Reshaping a nanobody against a Desulfobacterales protein

The surface this nanobody covers is made of a helix near the target's N-terminus, a short strand with its flanking loops, and a second helix from later in the chain. The target is a pyridoxamine 5'-phosphate oxidase putative domain-containing protein from Desulfobacterales. Nothing here is measured in a lab: the structures are computed, and each effect is judged from how a prediction rates the interface.

The target sequence is MAVIPDIALDILAEPKSVKMVGTVNNEGVPNVVIISTISVLTPEKIAFADICLGKTKANLKQNGKLTITVIGSEKKAYQIKCKFIHFDKKTPIFGLWHEPIYQKTMMRLKAVAIANVIEVTEAGLDL

The starting nanobody is DVQLQASGGGSVQAGGSLRLSCVASQNMSSFFWMGWYRQVPGSQRERVALIFIGGTSYAGSVEGRFTISRDNAKNSIYLQMNNLKPEDSAVYYCRAHFFGSYWGQGTQVTVSS

The predicted pose of the binder on its target:
Amino acid sequence: MAVIPDIALDILAEPKSVKMVGTVNNEGVPNVVIISTISVLTPEKIAFADICLGKTKANLKQNGKLTITVIGSEKKAYQIKCKFIHFDKKTPIFGLWHEPIYQKTMMRLKAVAIANVIEVTEAGLDL
Amino acid sequence: DVQLQASGGGSVQAGGSLRLSCVASQNMSSFFWMGWYRQVPGSQRERVALIFIGGTSYAGSVEGRFTISRDNAKNSIYLQMNNLKPEDSAVYYCRAHFFGSYWGQGTQVTVSS
């Protein structure tokens, strides 16, 4: 297991950081989407909202593989390799997210996707 | 906007104890996690202790000596610091995280030999 370093935690917390989730199906077809609800539950565990996940949800159910890329305001980027655990509807995490997500989107939260952090690498060079 | 007010710093001799407090202006149960960081002049802030839904995490240098806790009724988190060492001297900051991060003003802890 890996721990998200403080610099990556700070980038994830920036209001304008770009947060993408890469997944793959069992045939090897990749999918990448922007998911603005990505947040850190613990330094070893991340979560994001399931509101209308399509292929991302399907891919996670097949093999649980995902990578998060976060890009911050100072040309810093991190890749966070994760293993999907489950979609949560029953713990306090779901209740905590439900109202803020509805206020922001006018759509109801279906579940919270939860994943363990496996590896964190600095991504973006000064390009 | 979230406001965090840290207090409880001071001077103690090595081996002593202090308890830091951080009061949030919003209902604390709406944060994903909160915690304490510390900073020595000339260095970056370092993580000391975090409290999450369902758990806590500590820096190795403070494990077994420091305890983070929360009191939802008082909208506060605490850091109980026991067996303090001179290397624990720093400005301590509280942090709260809910889609974004918020920082309190620091409180000075000074541990003398």
């Amino acid at each position: 297991m890996a721990v998200i370093p403080d610099i990556a935690l700070d980038i994830l917390a920036e209001p304008k950081s770009v947060k993408m989730v890469g997944t793959v199906n069992n045939e090897g077809v990749p999918n990448v989407v922007i998911i603005s609800t990505i947040s850190v539950l613990t330094p070893e565990k991340i979560a994001f909202a399931d509101i209308c996940l399509g292929k991302t949800k399907a891919n996670l159910k097949q093999n649980g593989k995902l990578t998060i890329t976060v890009i911050g305001s100072e040309k810093k980027a991190y890749q966070i390799k994760c293993k999907f655990i489950h979609f949560d509807k029953k713990t306090p995490i779901f209740g905590l997210w439900h109202e803020p997500i509805y206020q922001k989107t006018m759509m109801r939260l279906k579940a919270v996707a939860i994943a363990n952090v496996i590896e964190v690498t600095e991504a973006g060079l000064d390009l | 906007d979230v406001q965090l007010q840290a207090s409880g710093g001071g001077s103690v001799q090595a081996g002593g104890s202090l308890r830091l407090s951080c009061v949030a202006s919003q209902n604390m149960s709406s944060f994903f996690w909160m915690g304490w960081y510390r900073q020595v002049p000339g260095s970056q802030r370092e993580r000391v202790a975090l409290i999450f839904i369902g758990g806590t995490s500590y820096a190795g240098s403070v494990e077994g000596r420091f305890t983070i806790s929360r009191d939802n009724a008082k909208n506060s988190i605490y850091l109980q610091m026991n067996n303090l060492k001179p290397e624990d001297s720093a400005v301590y900051y509280c942090r709260a995280h809910f889609f974004g991060s918020y920082w309190g003003q620091g409180t000075q802890v000074t541990v003398s030999s």

We number each chain sequentially, without an antibody scheme. Every substitution is in the binder, and each candidate is compared with the baseline, the best design so far.

We begin with p.Trp33Leu/p.Phe99Trp. Trp33, in CDR1, hydrogen-bonds to the backbone of target Val40, while Phe99, in CDR3, lies against target Thr37 and Trp97. The pair is predicted to be deleterious, and the model cannot place the binder reliably. Leucine lacks tryptophan's hydrogen-bond donor, and the larger ring at 99 may fit poorly, but we cannot separate the two.

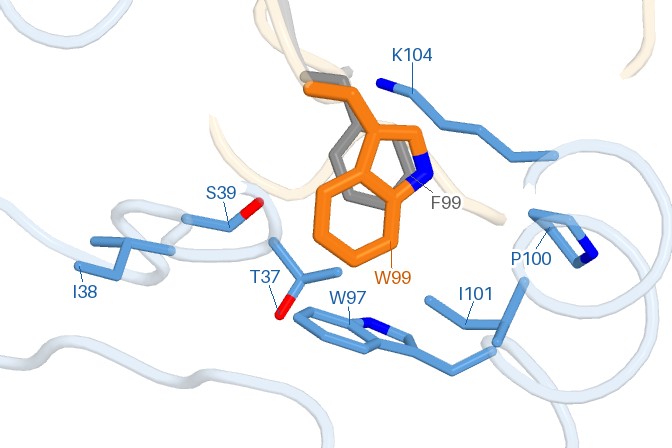
Here is p.Phe99Trp near target Thr37 and Trp97, with the old side chain gray, the new one orange and target residues blue. These views use one predicted model apiece and draw its polar contacts as dashes; only those that persist from model to model count as bonds in the text.

Now take p.Trp33Ile alone, at the residue that bonds to target Val40. The predicted effect is negative, again with no dependable pose. Isoleucine is still hydrophobic, so what seems to be missing is the indole's broad face, its NH group, or both.

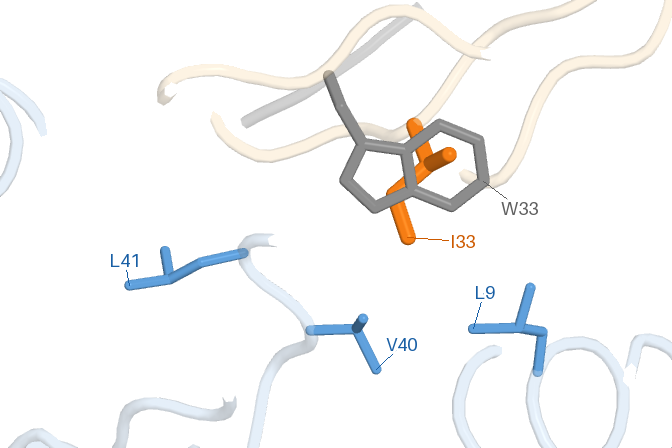
The substitution p.Trp33Ile is shown with target Leu9, Val40 and Leu41.

Next door, p.Phe32Ser replaces a ring that rests on target Ser39 and Trp97. This is predicted to be neutral, and the baseline stays. Serine only grazes those residues and target Val40, but binder Phe98 now reaches target Trp97, which may compensate.

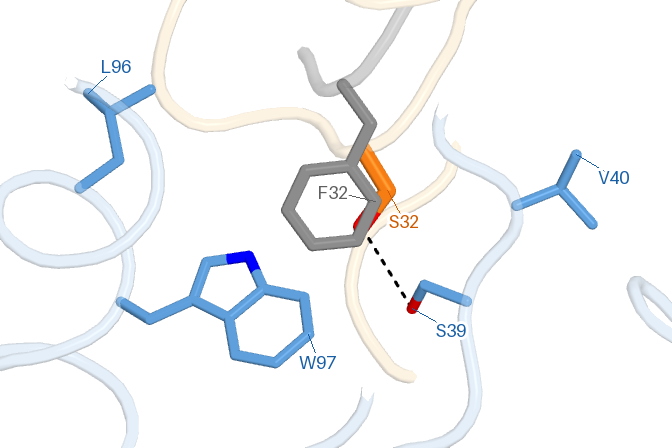
This view shows p.Phe32Ser beside target Ser39, Val40 and Trp97.

In CDR2, p.Gly54Leu adds a side chain where glycine makes no lasting contact. The predicted effect is strongly positive, and this becomes the baseline. The pose shifts, and Leu54 forms a backbone-to-backbone hydrogen bond with target Leu41 while nestling against target Leu41, Lys45 and Ile93. Binder Phe99 also reaches target Lys104. Leucine probably covers exposed nonpolar surface and helps seat the loop along the strand.

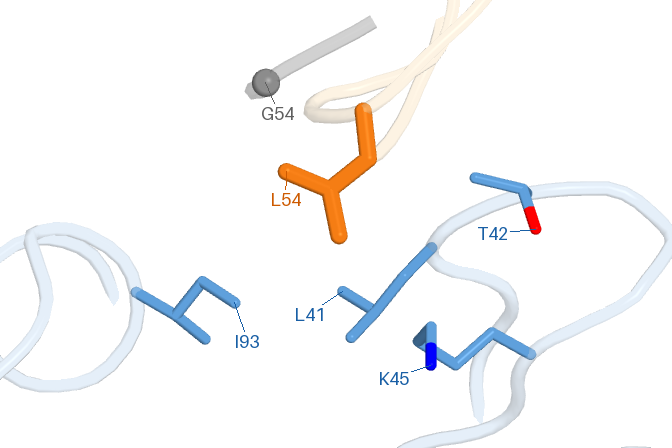
Target Leu41, Lys45 and Ile93 surround p.Gly54Leu.

Then comes p.Ile53Tyr/p.Gly100Lys. In this baseline, CDR2's Ile53 touches target Leu96, and CDR3's Gly100 skims target Ala13 and Pro15. The candidate is predicted to be deleterious. Tyr53 spreads across target Pro92, Ile93 and Leu96, and Lys100 finds no regular partner. Meanwhile binder Leu54 loses its packing with target Leu41 and Lys45, so the tyrosine may gain ground at its neighbor's expense, though the lysine could also matter.

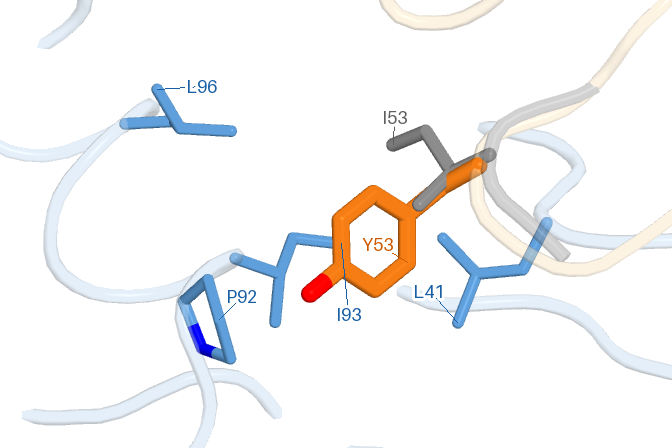
We see p.Ile53Tyr with target Pro92, Ile93 and Leu96.

With p.Phe32Lys/p.Phe99Tyr we change two rings, Phe32 on target Ser39 and Trp97, and Phe99 on target Thr37, Ile101 and Lys104. The predicted effect is strongly negative, and no trustworthy pose emerges. A charge and a hydroxyl are both costly to bury on largely nonpolar surface, and either could be responsible.

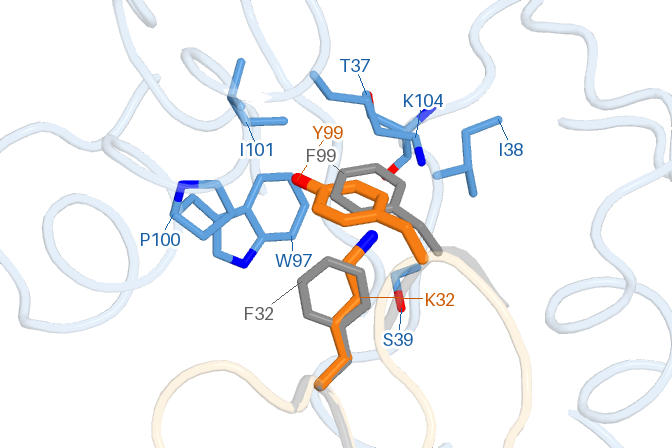
The p.Phe32Lys/p.Phe99Tyr variant is laid onto the earlier design's pose, near target Ser39, Trp97 and Ile101.

Back in CDR2, p.Thr56Ile alters a residue with no persistent target contact. It is predicted to be beneficial, so we carry it forward. Isoleucine has no such contact either, which leaves the gain unexplained by the interface.

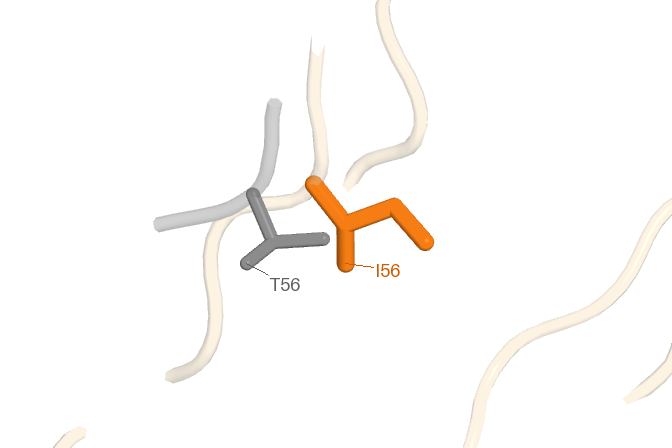
The substitution p.Thr56Ile has no target residue close enough to draw.

At the base of CDR3, p.Arg95His replaces an arginine that forms a salt bridge with target Asp10. The model predicts a large negative effect. Histidine merely brushes target Ala13, and although a few contacts appear elsewhere, binder Trp33, Ile53 and Leu54 each lose one. Shorter and mostly uncharged, histidine seems unable to stand in for the ion pair.

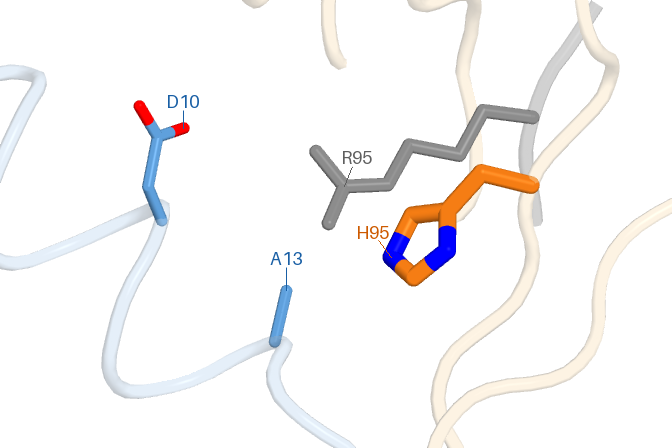
Here p.Arg95His appears with target Asp10 and Ala13.

Consider p.Met34Ala/p.Phe98Ser. Met34, in CDR1, has no steady hold on the target, and Phe98, in CDR3, leans on target Pro100. Together they are predicted to be strongly beneficial, and both join the baseline. Neither new residue makes a lasting contact, but their neighbors rearrange: Phe32 reaches target Leu96, Phe99 reaches target Trp97, and Ile53 gains a backbone hydrogen bond with target Leu41. A few other contacts lapse. Removing bulk may let the loops settle, though we cannot credit either substitution alone.

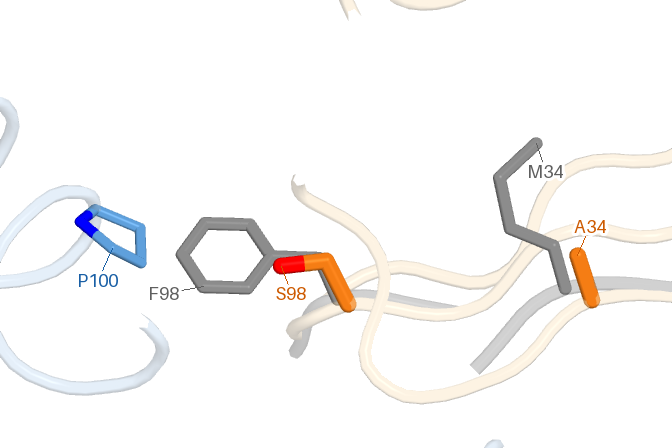
The pair p.Met34Ala/p.Phe98Ser is shown with target Pro100.

In CDR3, p.Gly100Phe puts a ring where glycine just grazes target Pro15. The predicted effect is negative. The ring does settle on that proline, but binder His97 loses a hydrogen bond to target Ser39. Perhaps the loop needs glycine's small size or flexibility, which would also fit the earlier lysine candidate.

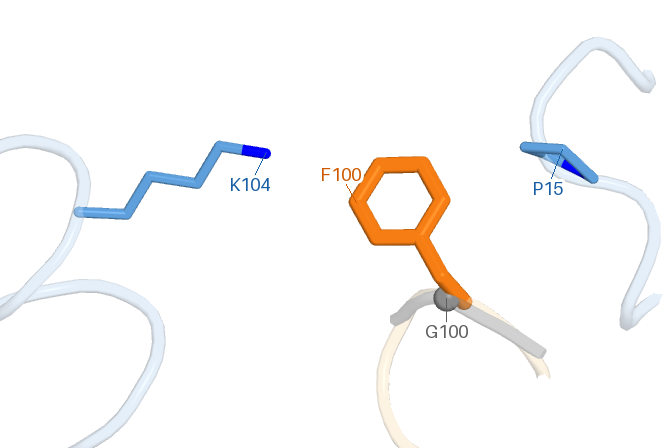
This close-up shows p.Gly100Phe with target Pro15 and Lys104.

We turn to p.Phe32Ile/p.Leu54Phe. Phe32 now covers target Ser39, Leu96 and Trp97, while Leu54 bonds to target Leu41 and packs against it and Lys45. This combination is predicted to be strongly deleterious. Ile32 touches target Ile93 and Trp97, and Phe54 touches target Leu41 and Thr91, but binder positions 53 and 54 both lose their backbone bonds. Both substitutions stay hydrophobic, so shape is the likely problem, at one site or both.

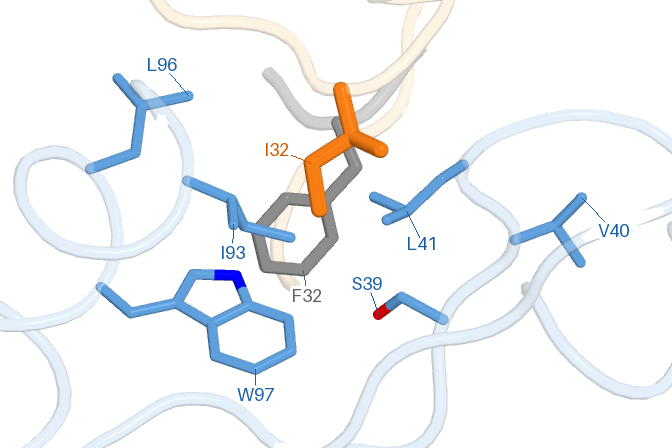
We see p.Phe32Ile near target Ser39, Ile93 and Trp97.

With p.Phe99His, we swap a ring that spans target Thr37, Trp97, Pro100 and Ile101. The prediction is deleterious. Histidine keeps only target Pro100, and the bond from binder His97 to target Ser39 disappears. A smaller, more polar ring apparently covers this patch less well.

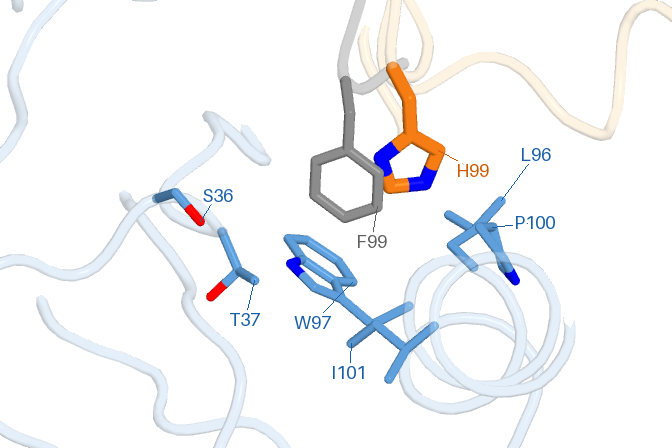
Target Thr37, Trp97, Pro100 and Ile101 frame p.Phe99His.

Next is p.Trp33Leu/p.Phe52Met. Trp33 by now lies on target Leu9 and Ala13, and CDR2's Phe52 on target Leu9, Val40, Thr42 and Pro43. Here the predicted effect is large and negative. The pose moves, with Leu33 hardly reaching target Val40 and Met52 retaining only target Thr42. Binder framework residue Tyr37 trades its hydrogen bond to target Asp10 for one to Asp6. The two aromatics probably form a broad surface between helix and strand that slimmer side chains cannot reproduce.

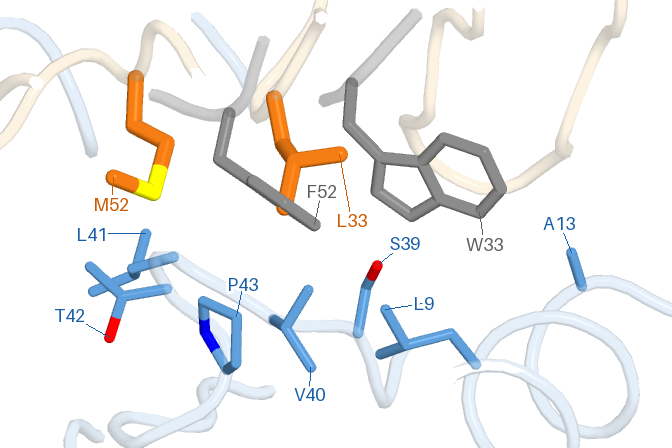
The pair p.Trp33Leu/p.Phe52Met is drawn with target Leu9, Ala13, Val40 and Thr42.

The substitution p.Arg95Leu returns us to the salt bridge with target Asp10. It is predicted to be strongly deleterious. Leucine makes only glancing contact with target Ala13, and binder Ser101's new bond to that alanine's backbone does not compensate. Histidine and leucine both lose the bridge, which suggests that arginine's charge and reach are what count.

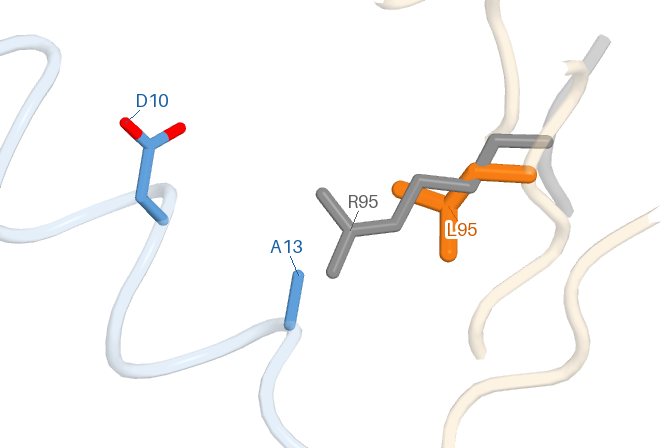
Here is p.Arg95Leu beside target Asp10 and Ala13.

Now p.Phe32Arg/p.Ser101Asn changes the ring on target Ser39, Leu96 and Trp97, along with a CDR3 serine that touches target Ala13. A strongly negative effect is predicted, and the binder has no reliable placement. Arginine may be unwelcome on that nonpolar patch, but the asparagine's share is unknown.

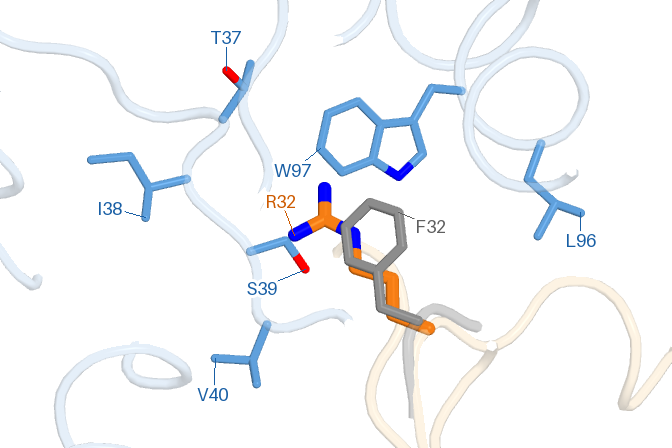
This view places p.Phe32Arg near target Ser39, Leu96 and Trp97.

For p.Ile53Glu, the starting point is an isoleucine that shares a backbone bond with target Leu41 and packs against target Leu41, Leu96 and Trp97. The substitution is predicted to be strongly deleterious. Glutamate still touches both leucines but loses the tryptophan and the bond. Burying a carboxylate among these hydrophobic residues is the likely cost.

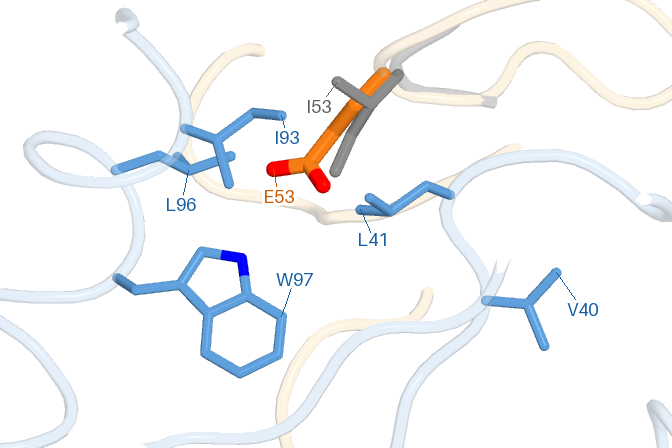
We see p.Ile53Glu among target Leu41, Leu96 and Trp97.

With p.Leu54Gly we restore the original residue, removing the side chain on target Leu41 and Lys45. The predicted effect is negative. Glycine keeps the backbone bond to target Leu41, yet binder Ile53 loses its own bond and its packing with target Leu41 and Trp97. So the leucine side chain seems to help position its neighbor as well as cover the target.

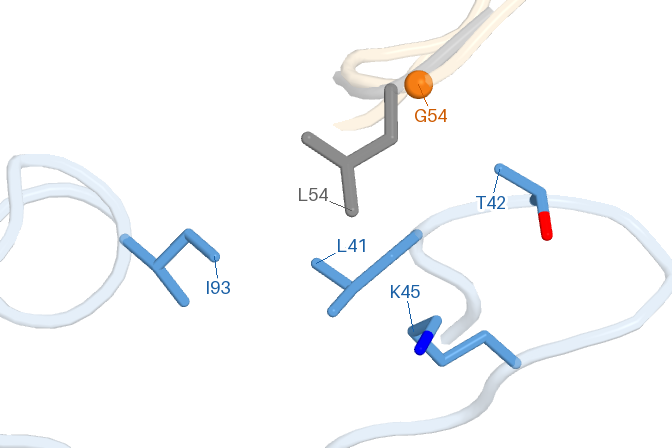
The substitution p.Leu54Gly is shown with target Leu41 and Lys45.

In p.Phe32Thr/p.Ser101Arg, we again replace the ring on target Ser39, Leu96 and Trp97 and the serine on target Ala13. The pair is predicted to be strongly deleterious. The binder shifts, Thr32 ends up on target Ala13, Arg101 holds nothing steadily, and binder Ile53 leaves target Leu41. Since serine was tolerated at 32 earlier, either the ring matters more in this baseline or the bulky arginine is disruptive.

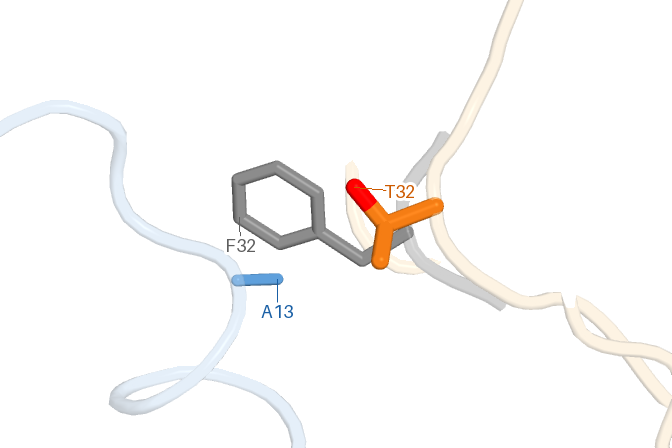
For p.Phe32Thr, the old binder is laid onto the new pose, near target Ala13.

In CDR3, p.His97Leu replaces a histidine that rests on target Ala13 and hydrogen-bonds to target Ser39. The predicted effect is negative. Leucine keeps the alanine contact but cannot make the bond. Binder Trp33 and Tyr37 also lose contacts with the N-terminal helix, so the histidine may help hold this region in register.

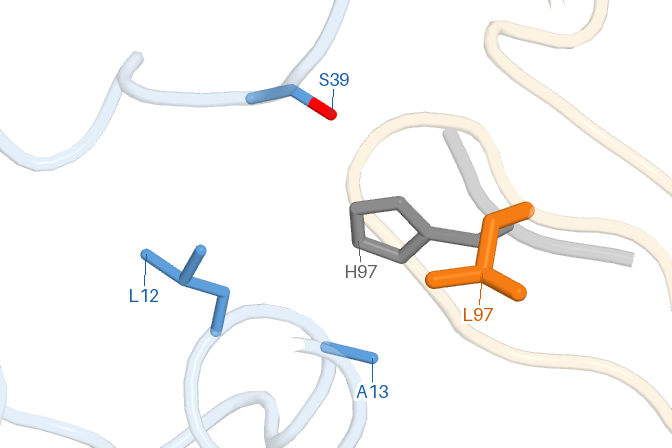
Target Leu12, Ala13 and Ser39 accompany p.His97Leu.

The best design overall is therefore p.Met34Ala/p.Gly54Leu/p.Thr56Ile/p.Phe98Ser, predicted to be far better than the start and modelled with a confident interface.

Its sequence is DVQLQASGGGSVQAGGSLRLSCVASQNMSSFFWAGWYRQVPGSQRERVALIFILGISYAGSVEGRFTISRDNAKNSIYLQMNNLKPEDSAVYYCRAHSFGSYWGQGTQVTVSS

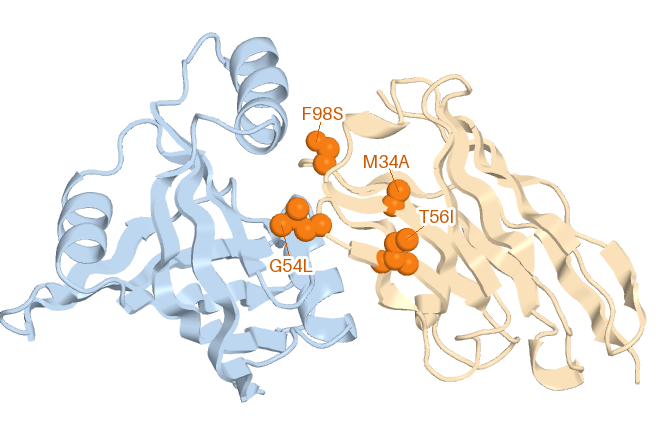
The whole final complex shows the target in pale blue and the binder in pale orange, with side chains that differ from the start as orange spheres.

So what does this target want? On its N-terminal helix, the predictions favor binder Arg95 pairing with target Asp10 and the large aromatic Trp33 covering target Leu9 and Ala13. Framework Tyr37 and Arg47 add polar contacts to target Asp10 and Asp6, though neither is varied here.

Along the strand, they favor aliphatic side chains at binder positions 53 and 54, both making backbone bonds to target Leu41, and a hydrogen-bonding histidine at 97 facing target Ser39. Binder Phe52 bridges helix and strand, but is only changed in a pair. On the second helix, they favor phenylalanine at 99, against target Trp97, Pro100 and Ile101. Binder Phe32 packs nearby, although its individual importance is less certain. Ile56 and the combination of Ala34 and Ser98 are also favored, apparently indirectly.

The predictions argue against losing the salt bridge, shrinking Trp33, placing charged or polar groups at 53 or 99, and adding bulk at Gly100. A new contact is no guarantee of a better predicted interface when it costs a neighboring residue its hold.